# A minibinder for a Methanobrevibacter TetR/AcrR regulator

A single tryptophan lies among several phenylalanines at the binding site of this target, a TetR/AcrR family transcriptional regulator from Methanobrevibacter. The site spans helices and a loop, and it also carries acidic side chains. The binder is an 80-residue miniprotein. All structures and binding changes described here are computational predictions, not experimental observations.

Target sequence: MKTQTKDKIFDTALDLFSKKGYDSVSVRTIASEVGIKESSIYNHYSSKKDILMSILNYFEEYFKGNPLDDENIRKLLEENPEEFYHQGSEMFKQQIFEEKILKIMKLIFVQMYQIDEVKEFFLREILGGSTDFWSDVFEILIQKNVIGSDCNPNKLAEMYFGFSMFKLWEIFLKYDDFPKAEIEIMFDEVEEYHKFLLDSVRADKNE

Starting binder sequence: KYYFFAYFFVKGFLIYLLKKKAEEEGVEYDEDFANDLVDYLLKVGLKHLTFDDVFDVYKKRDDLSYDEIIDYIEDLIKNN

Predicted structure:
């Protein structure tokens, strides 16, 4: 009972925050939409801010290793960067449709200029996490002479992140309901652009 | 340090590698078990396990109960 009610509060608040904005949604409105008393919210969350922090922390997973230290993952990356990307992208796409990730991302986009905790999460986990990951990938590819040694891994990582954010921003601007077909097109377009960028810096180019 | 992207990308790679390794060794691929195994390993931390360890656990799927698999994984983590 407690866990199921807490999950209902989480999902309802996430939906309301992502559509209406954090400040325009009250704990009373959340309780009404769940079908419980406002006092029952406070059995599970200490405040509206506590609900928001729980939503932001939904992404936080305890992965203590560096996945790029695995010899098999590195071999795939070094031998077939496109398949490396495709497998990760397909899994990410699958998780979005089976979990509430797109709603959380939209909440972040809407609130990051207005709520310091959301801004800090975006800068650390979304911007920093993505650019650090891709920088590490590109450093490996430089070391293995897959891409040119004069390539700036941080700048290429920023280009990877920037186009992804542009396409995601377009989805959030155009649609309220996250249509599956448009999300799939977005992933294909992002992958195509990233392939174009990678090809432009390959070590074997005679340009 | 990059938990959001690393979590999903690592899961995709581990699933891909399990499927590929199963095909190479002639082992039947069980998608549901592979997903459950990888999800568990990501939650408890894969820091000290190699992919070879992961595949060894996968091969024991028909011989061990869920709780026995968890115990086996915990022993692998302790010994690594």
């Amino acid at each position: 009972m407690k866990t199921q009610t807490k999950d209902k509060i989480f999902d309802t608040a996430l939906d309301l925050f992502s559509k209406k904005g954090y400040d325009s949604v009250s704990v009373r409105t959340i309780a009404s939409e769940v079908g419980i008393k406002e006092s029952s919210i406070y059995n599970h969350y200490s405040s509206k801010k506590d609900i928001l922090m729980s939503i932001l922390n939904y992404f936080e997973e305890y992965f203590k290793g560096n996945p790029l230290d695995d010899e098999n993952i590195r071999k795939l990356l070094e031998e077939n960067p496109e398949e490396f990307y495709h497998q990760g992208s397909e899994m990410f796409k699958q998780q979005i449709f089976e979990e509430k990730i797109l709603k959380i991302m939209k909440l972040i986009f809407v609130q990051m200029y207005q709520i310091d905790e959301v801004k800090e999460f975006f800068l650390r986990e979304i911007l920093g996490g993505s650019t650090d990951f891709w920088s590490d990938v590109f450093e490996i590819l430089i070391q293995k002479n897959v891409i040119g040694s004069d390539c700036n891994p941080n700048k290429l990582a920023e280009m990877y992140f920037g186009f992804s954010m542009f396409k995601l921003w377009e989805i959030f601007l155009k649609y309220d309901d996250f249509p599956k077909a448009e999300i799939e097109i977005m992933f294909d377009e992002v992958e195509e652009y990233h392939k174009f960028l990678l090809d432009s810096v390959r070590a074997d180019k005679n340009e | 340090k990059y938990y959001f992207f690393a979590y999903f990308f690592v899961k995709g790679f581990l699933i891909y590698l399990l499927k590929k390794k199963a095909e190479e060794e002639g082992v039947e691929y069980d998608e549901d078990f592979a997903n459950d195994l990888v999800d568990y390993l990501l939650k408890v931390g894969l820091k000290h396990l190699t992919f070879d360890d992961v595949f060894d656990v996968y091969k024991k799927r028909d011989d061990l109960s869920y709780d026995e698999i968890i115990d086996y994984i915990e022993d692998l983590i302790k010994n690594n």

The binder initially meets the target mainly through its N-terminal loop and first helix, with its Phe9 against that tryptophan, Trp134. Each design is made from, and compared with, the best one so far, called the reference.

## The N-terminal loop and the middle of the first helix

The first design, Y3D, replaces binder Tyr3, which rests against target Phe63. Computed binding goes down. The variant cannot be placed reliably on the target, perhaps because a short carboxylate is a poor substitute for a ring beside a phenylalanine.

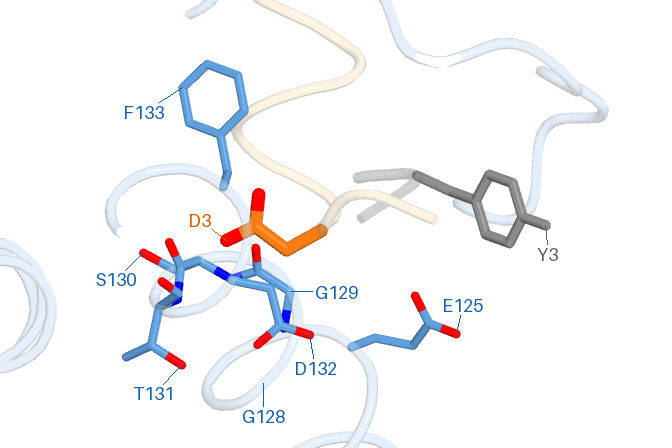
Y3D laid onto the earlier pose near target Glu125, Ser130, Asp132 and Phe133, with the old side chain gray, the new one orange and target residues blue. These views use one predicted model apiece and draw its polar contacts as dashes; a bond that most other predictions lack is treated as absent in the text.

K11S shortens binder Lys11, which lies against target Met91. Computed binding is essentially unchanged. Serine still reaches Met91, suggesting that neither the length nor the charge of lysine is needed here.

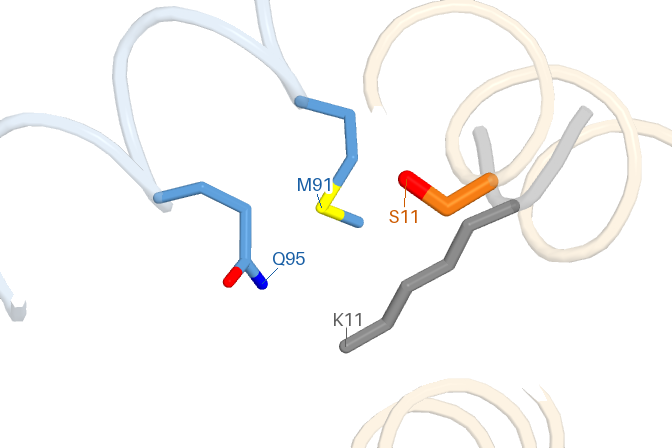
K11S with target Met91 and Gln95.

With Y3K, the binder tyrosine that touches target Phe63 becomes lysine. Again computed binding goes down, and no dependable pose emerges. Since both signs of charge fare poorly, the likelier cause is loss of the ring or a general intolerance of charge at this position.

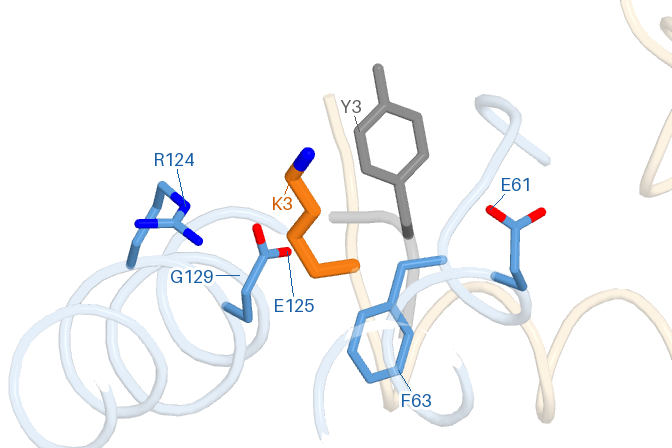
Y3K with target Glu61, Phe63, Arg124 and Glu125.

K11D puts aspartate in place of the binder lysine beside target Met91. The change sends computed binding down and leaves the arrangement of the complex uncertain. Serine is tolerated, so shortness alone is an unlikely explanation. A negative charge may suit this acidic target badly, and aspartate also tends to destabilize the middle of a helix.

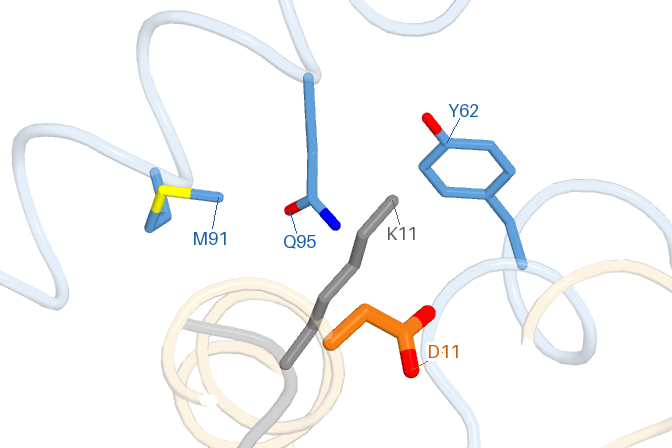
K11D with target Tyr62, Met91 and Gln95.

The next design combines Y2E, Y7F, Y16H and L46K. In the reference, binder Tyr2 hydrogen-bonds to target Asn66 and Asp136 and touches Pro67 and Phe133. Binder Tyr16 meets target Leu76, Glu83 and Gln87, while binder Tyr7 and Leu46 have no stable partners on the target. Computed binding goes down for the set, with no trustworthy pose. Repulsion between the new Glu2 and target Asp136 is plausible, but no single change can be blamed.

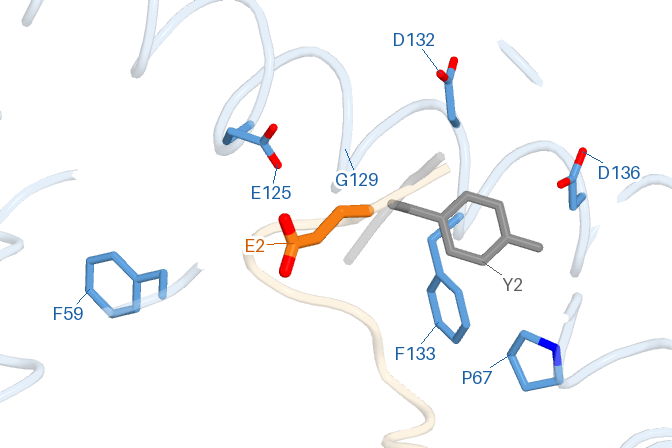
Y2E laid onto the earlier pose near target Pro67, Asp132, Phe133 and Asp136.

## The two ends of the contact surface

Y16K removes the binder ring that lies across target Leu76, Glu83 and Gln87. There is little change in computed binding. Lysine keeps only Gln87, and the binder shifts. Its Lys1 gains a salt bridge to target Asp132 and its Tyr2 reaches Glu60 and Phe63, while contacts with target Met91, Ile73 and Asn72 lapse. These gains and losses may roughly cancel.

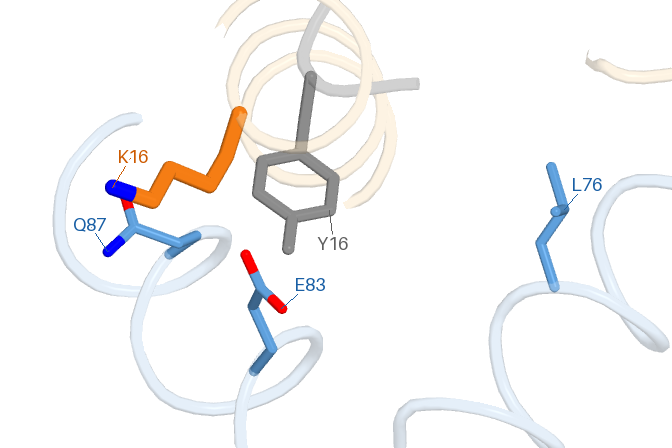
Y16K with target Leu76, Glu83 and Gln87.

A6Q enlarges binder Ala6, which only grazes target Pro67. Here computed binding goes down, and the binder has no well-defined placement. A polar amide may be hard to accommodate in the nonpolar surroundings of target Pro67 and Phe133.

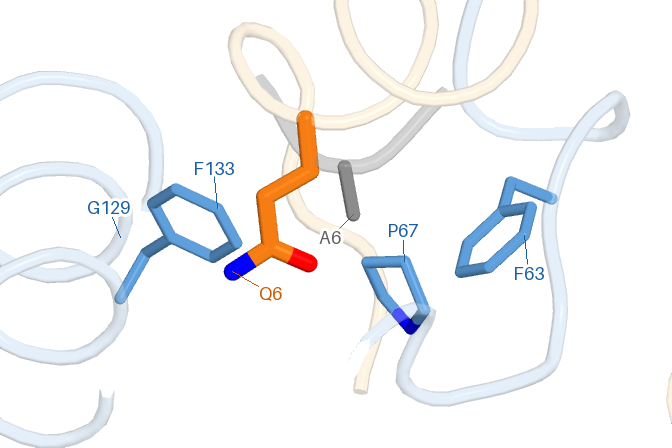
A6Q with target Phe63, Pro67, Gly129 and Phe133.

K1R, Y2R, A6L and K11A are made together. Beforehand, binder Lys1 forms a salt bridge with target Asp136, and Tyr2 engages Asn66, Asp136, Pro67 and Phe133. Binder Ala6 brushes target Pro67, and Lys11 touches Met91. Computed binding stays about level.

Neither arginine nor Ala11 holds a lasting contact, but Leu6 settles against target Pro67 and Phe133. In a shifted pose, binder Phe5 gains target Tyr62 and Phe63, while contacts with Phe59, Ile101 and Ile73 are lost. Position 6 can apparently hold a larger nonpolar group, although its own contribution is not isolated.

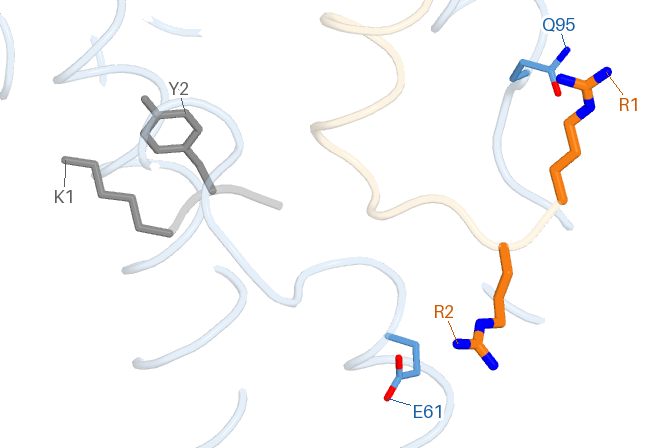
Y2R and K1R, with the old binder laid onto the new pose, near target Glu61 and Gln95.

## The N-terminal loop near target Phe63

Y3E exchanges binder Tyr3, the neighbor of target Phe63, for glutamate. Computed binding goes down, with no convincing pose for the complex. Aspartate, lysine and glutamate thus behave alike, consistent with a preference for an uncharged, probably aromatic residue.

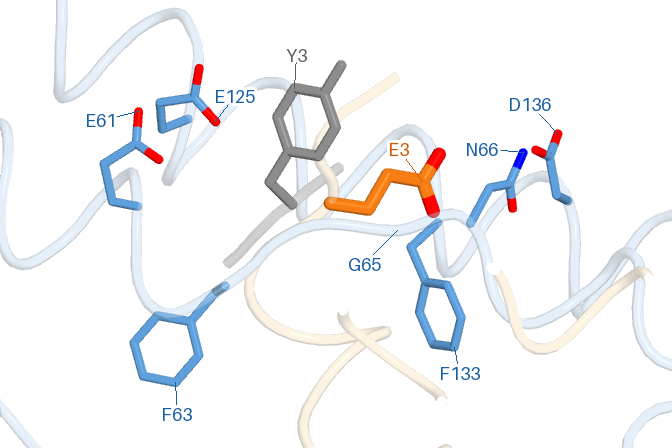
Y3E with target Glu61, Phe63, Asn66, Glu125 and Phe133.

Y2M replaces binder Tyr2, with its hydrogen bonds to target Asn66 and Asp136 and its packing against Pro67 and Phe133. Computed binding goes up by a large margin, and this design becomes the reference.

Met2 occupies a different spot, against target Phe59, Glu60, Phe63 and Glu125, and its backbone hydrogen-bonds to Glu125. As the binder moves, its Lys1 pairs with target Asp132, and its Tyr3 touches Gly65 and forms a main-chain hydrogen bond with Phe63. Farther along, the helix gives up the contacts of Phe13 with target Ile73, Tyr16 with Leu76 and Leu17 with Asn72. A flexible, nonpolar side chain probably fits beside the phenylalanines and lets the whole loop seat better.

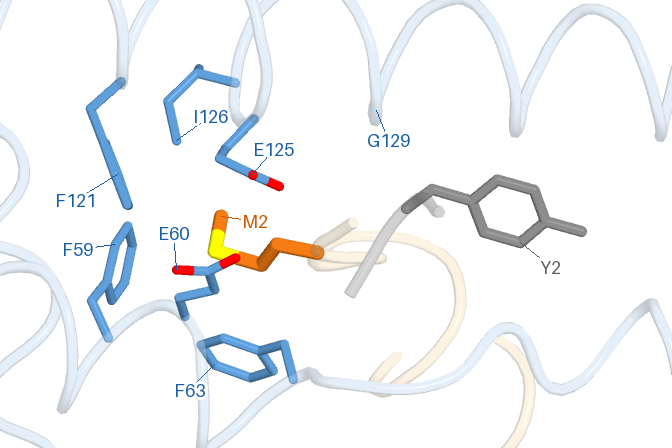
Y2M with target Phe59, Glu60, Phe63, Phe121 and Glu125.

## Aromatic positions along the first helix

On the Met2 background, Y7W enlarges binder Tyr7, which now lies against target Tyr62 and Phe63. Computed binding goes down. The tryptophan nevertheless touches target Phe63, Lys64, Gly65 and Pro67 and hydrogen-bonds to the backbone of Phe63 and Gly65. Binder Lys1 also gains a backbone hydrogen bond to Gly65. Contact with target Tyr62 disappears, as does that of binder Leu14 with Ile73, but the contacts do not clearly explain the result.

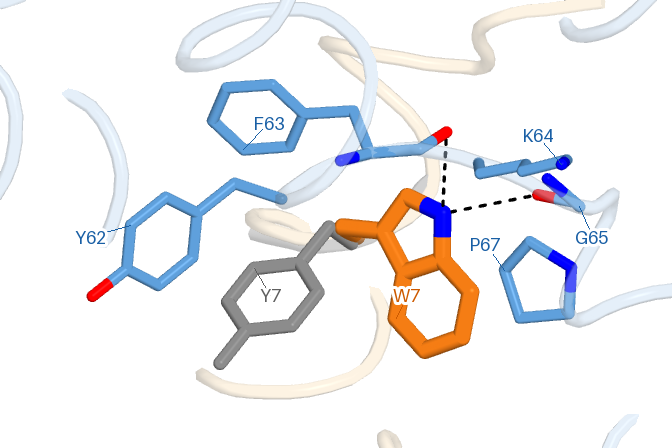
Y7W with target Tyr62, Phe63, Lys64, Gly65 and Pro67.

Y16F removes the hydroxyl from binder Tyr16, which rests on target Glu83 and Gln87. Computed binding holds roughly steady. Phenylalanine keeps both neighbors, so the hydroxyl seems dispensable. Together with the earlier lysine, this suggests a tolerant position.

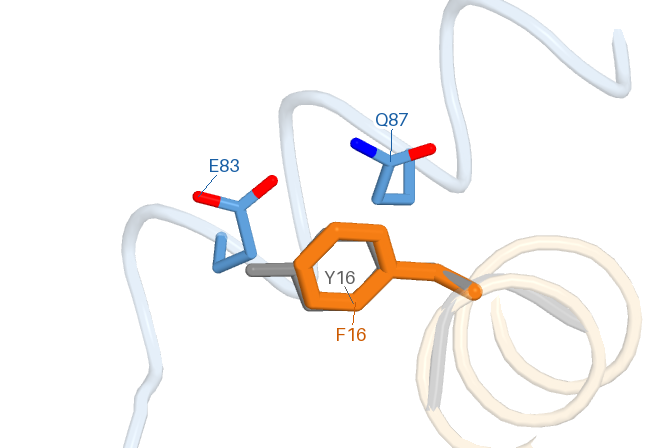
Y16F with target Glu83 and Gln87.

F5L trims binder Phe5, which sits among target Phe92, Ser130, Phe133 and Phe161. Computed binding goes up, and Leu5 joins Met2 in the reference. Leucine trades Phe161 for Trp134 while keeping the other neighbors, and binder Tyr3 picks up target Lys64. A smaller, branched side chain may fit this aromatic pocket more comfortably than another rigid ring.

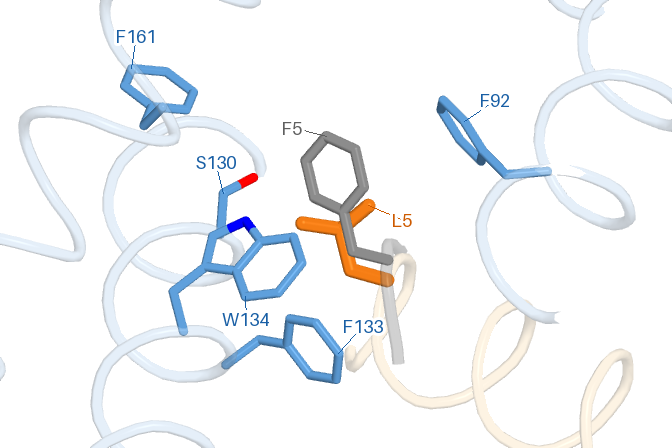
F5L with target Phe92, Ser130, Phe133, Trp134 and Phe161.

F4L, F8L, F13I and L17R then enter as a group. Binder Phe4 touches target Phe63 and Phe92, and Phe8 touches both of these and Gln95. Binder Phe13 meets target Leu76, Asn80, Glu83 and Phe84, while Leu17 lies against Leu76. Computed binding goes up for the combination, and all four changes are carried forward.

Leu4 now meets target Phe59, Leu8 lies against Met91, Phe92 and Gln95, and Ile13 contacts Leu76, Glu83, Phe84 and Gln87. Arg17 forms a salt bridge with target Glu83. Binder Tyr3 loses its backbone hydrogen bond to Phe63 and its contact with Lys64, and binder Leu42 leaves Pro67. Better aliphatic fit, the new charge pair or both could account for the gain.

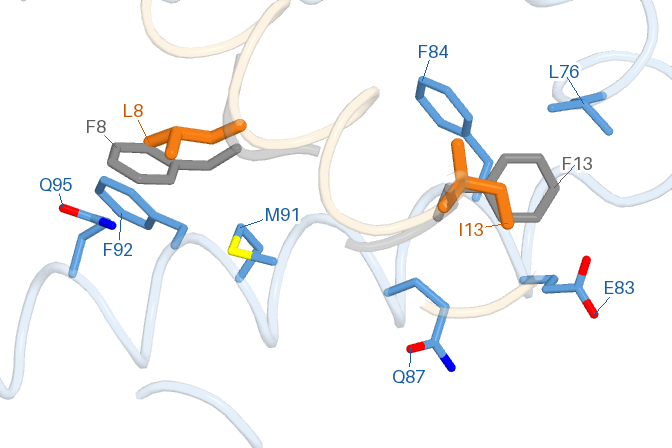
F13I and F8L with target Leu76, Glu83, Phe84, Gln87, Met91, Phe92 and Gln95.

Y7V substitutes valine for binder Tyr7, whose partner in this reference is target Phe63. Computed binding is about the same, so the tyrosine stays. Valine touches Phe63 and Pro67, while binder Ala6 gains target Leu68 and binder Leu42 regains Pro67. A ring appears unnecessary here, and the tryptophan result suggests that extra bulk is unhelpful.

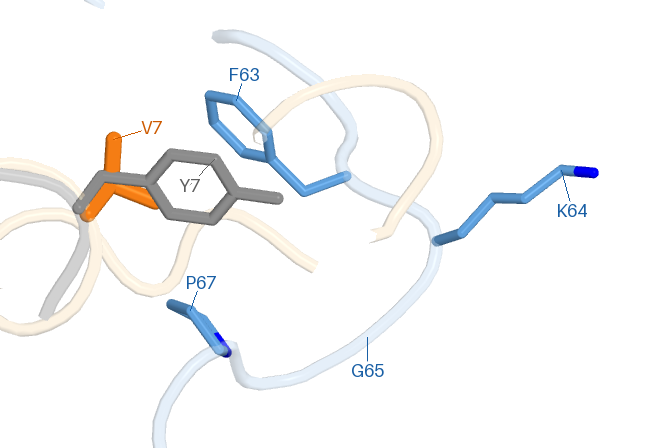
Y7V with target Phe63, Lys64, Gly65 and Pro67.

## The whole interface

The best design carries Y2M, F4L, F5L, F8L, F13I and L17R. Its computed binding is far above that of the starting binder, and its interface is predicted with confidence.

Final binder sequence: KMYLLAYLFVKGILIYRLKKKAEEEGVEYDEDFANDLVDYLLKVGLKHLTFDDVFDVYKKRDDLSYDEIIDYIEDLIKNN

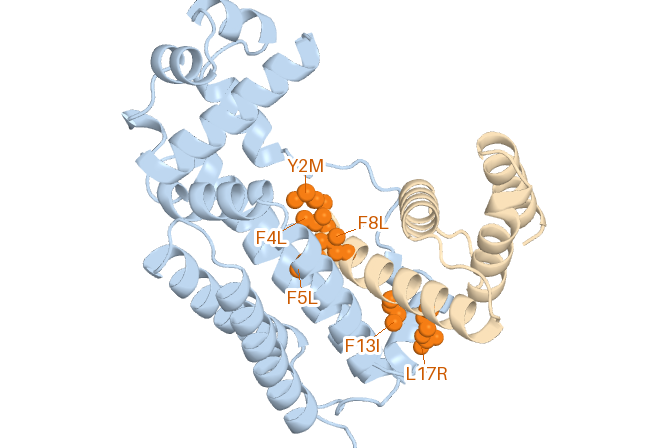
The final complex, with the target pale blue, the binder pale orange and side chains that differ from the start as orange spheres.

The predictions favor a flexible, nonpolar residue at binder position 2, where methionine meets target Phe59, Glu60 and Glu125, followed by the original tyrosine at position 3. In the helix, they favor leucine at position 5 against target Phe92 and Phe133. Leucines at 4 and 8 and isoleucine at 13 extend this aliphatic face, though they are supported only as a group with Arg17. Binder Phe9, beside target Trp134, and Val10 also sit in the modelled core but are never varied.

At the ends, binder Lys1 and Arg17 offer positive charges to target Asp132 and Glu83, while positions 7, 11 and 16 allow some latitude. The predictions weigh against charged residues at binder position 3, glutamine at 6, tryptophan at 7 and aspartate at 11. Overall, they favor well-fitted nonpolar side chains over additional bulk against the target's aromatic surface.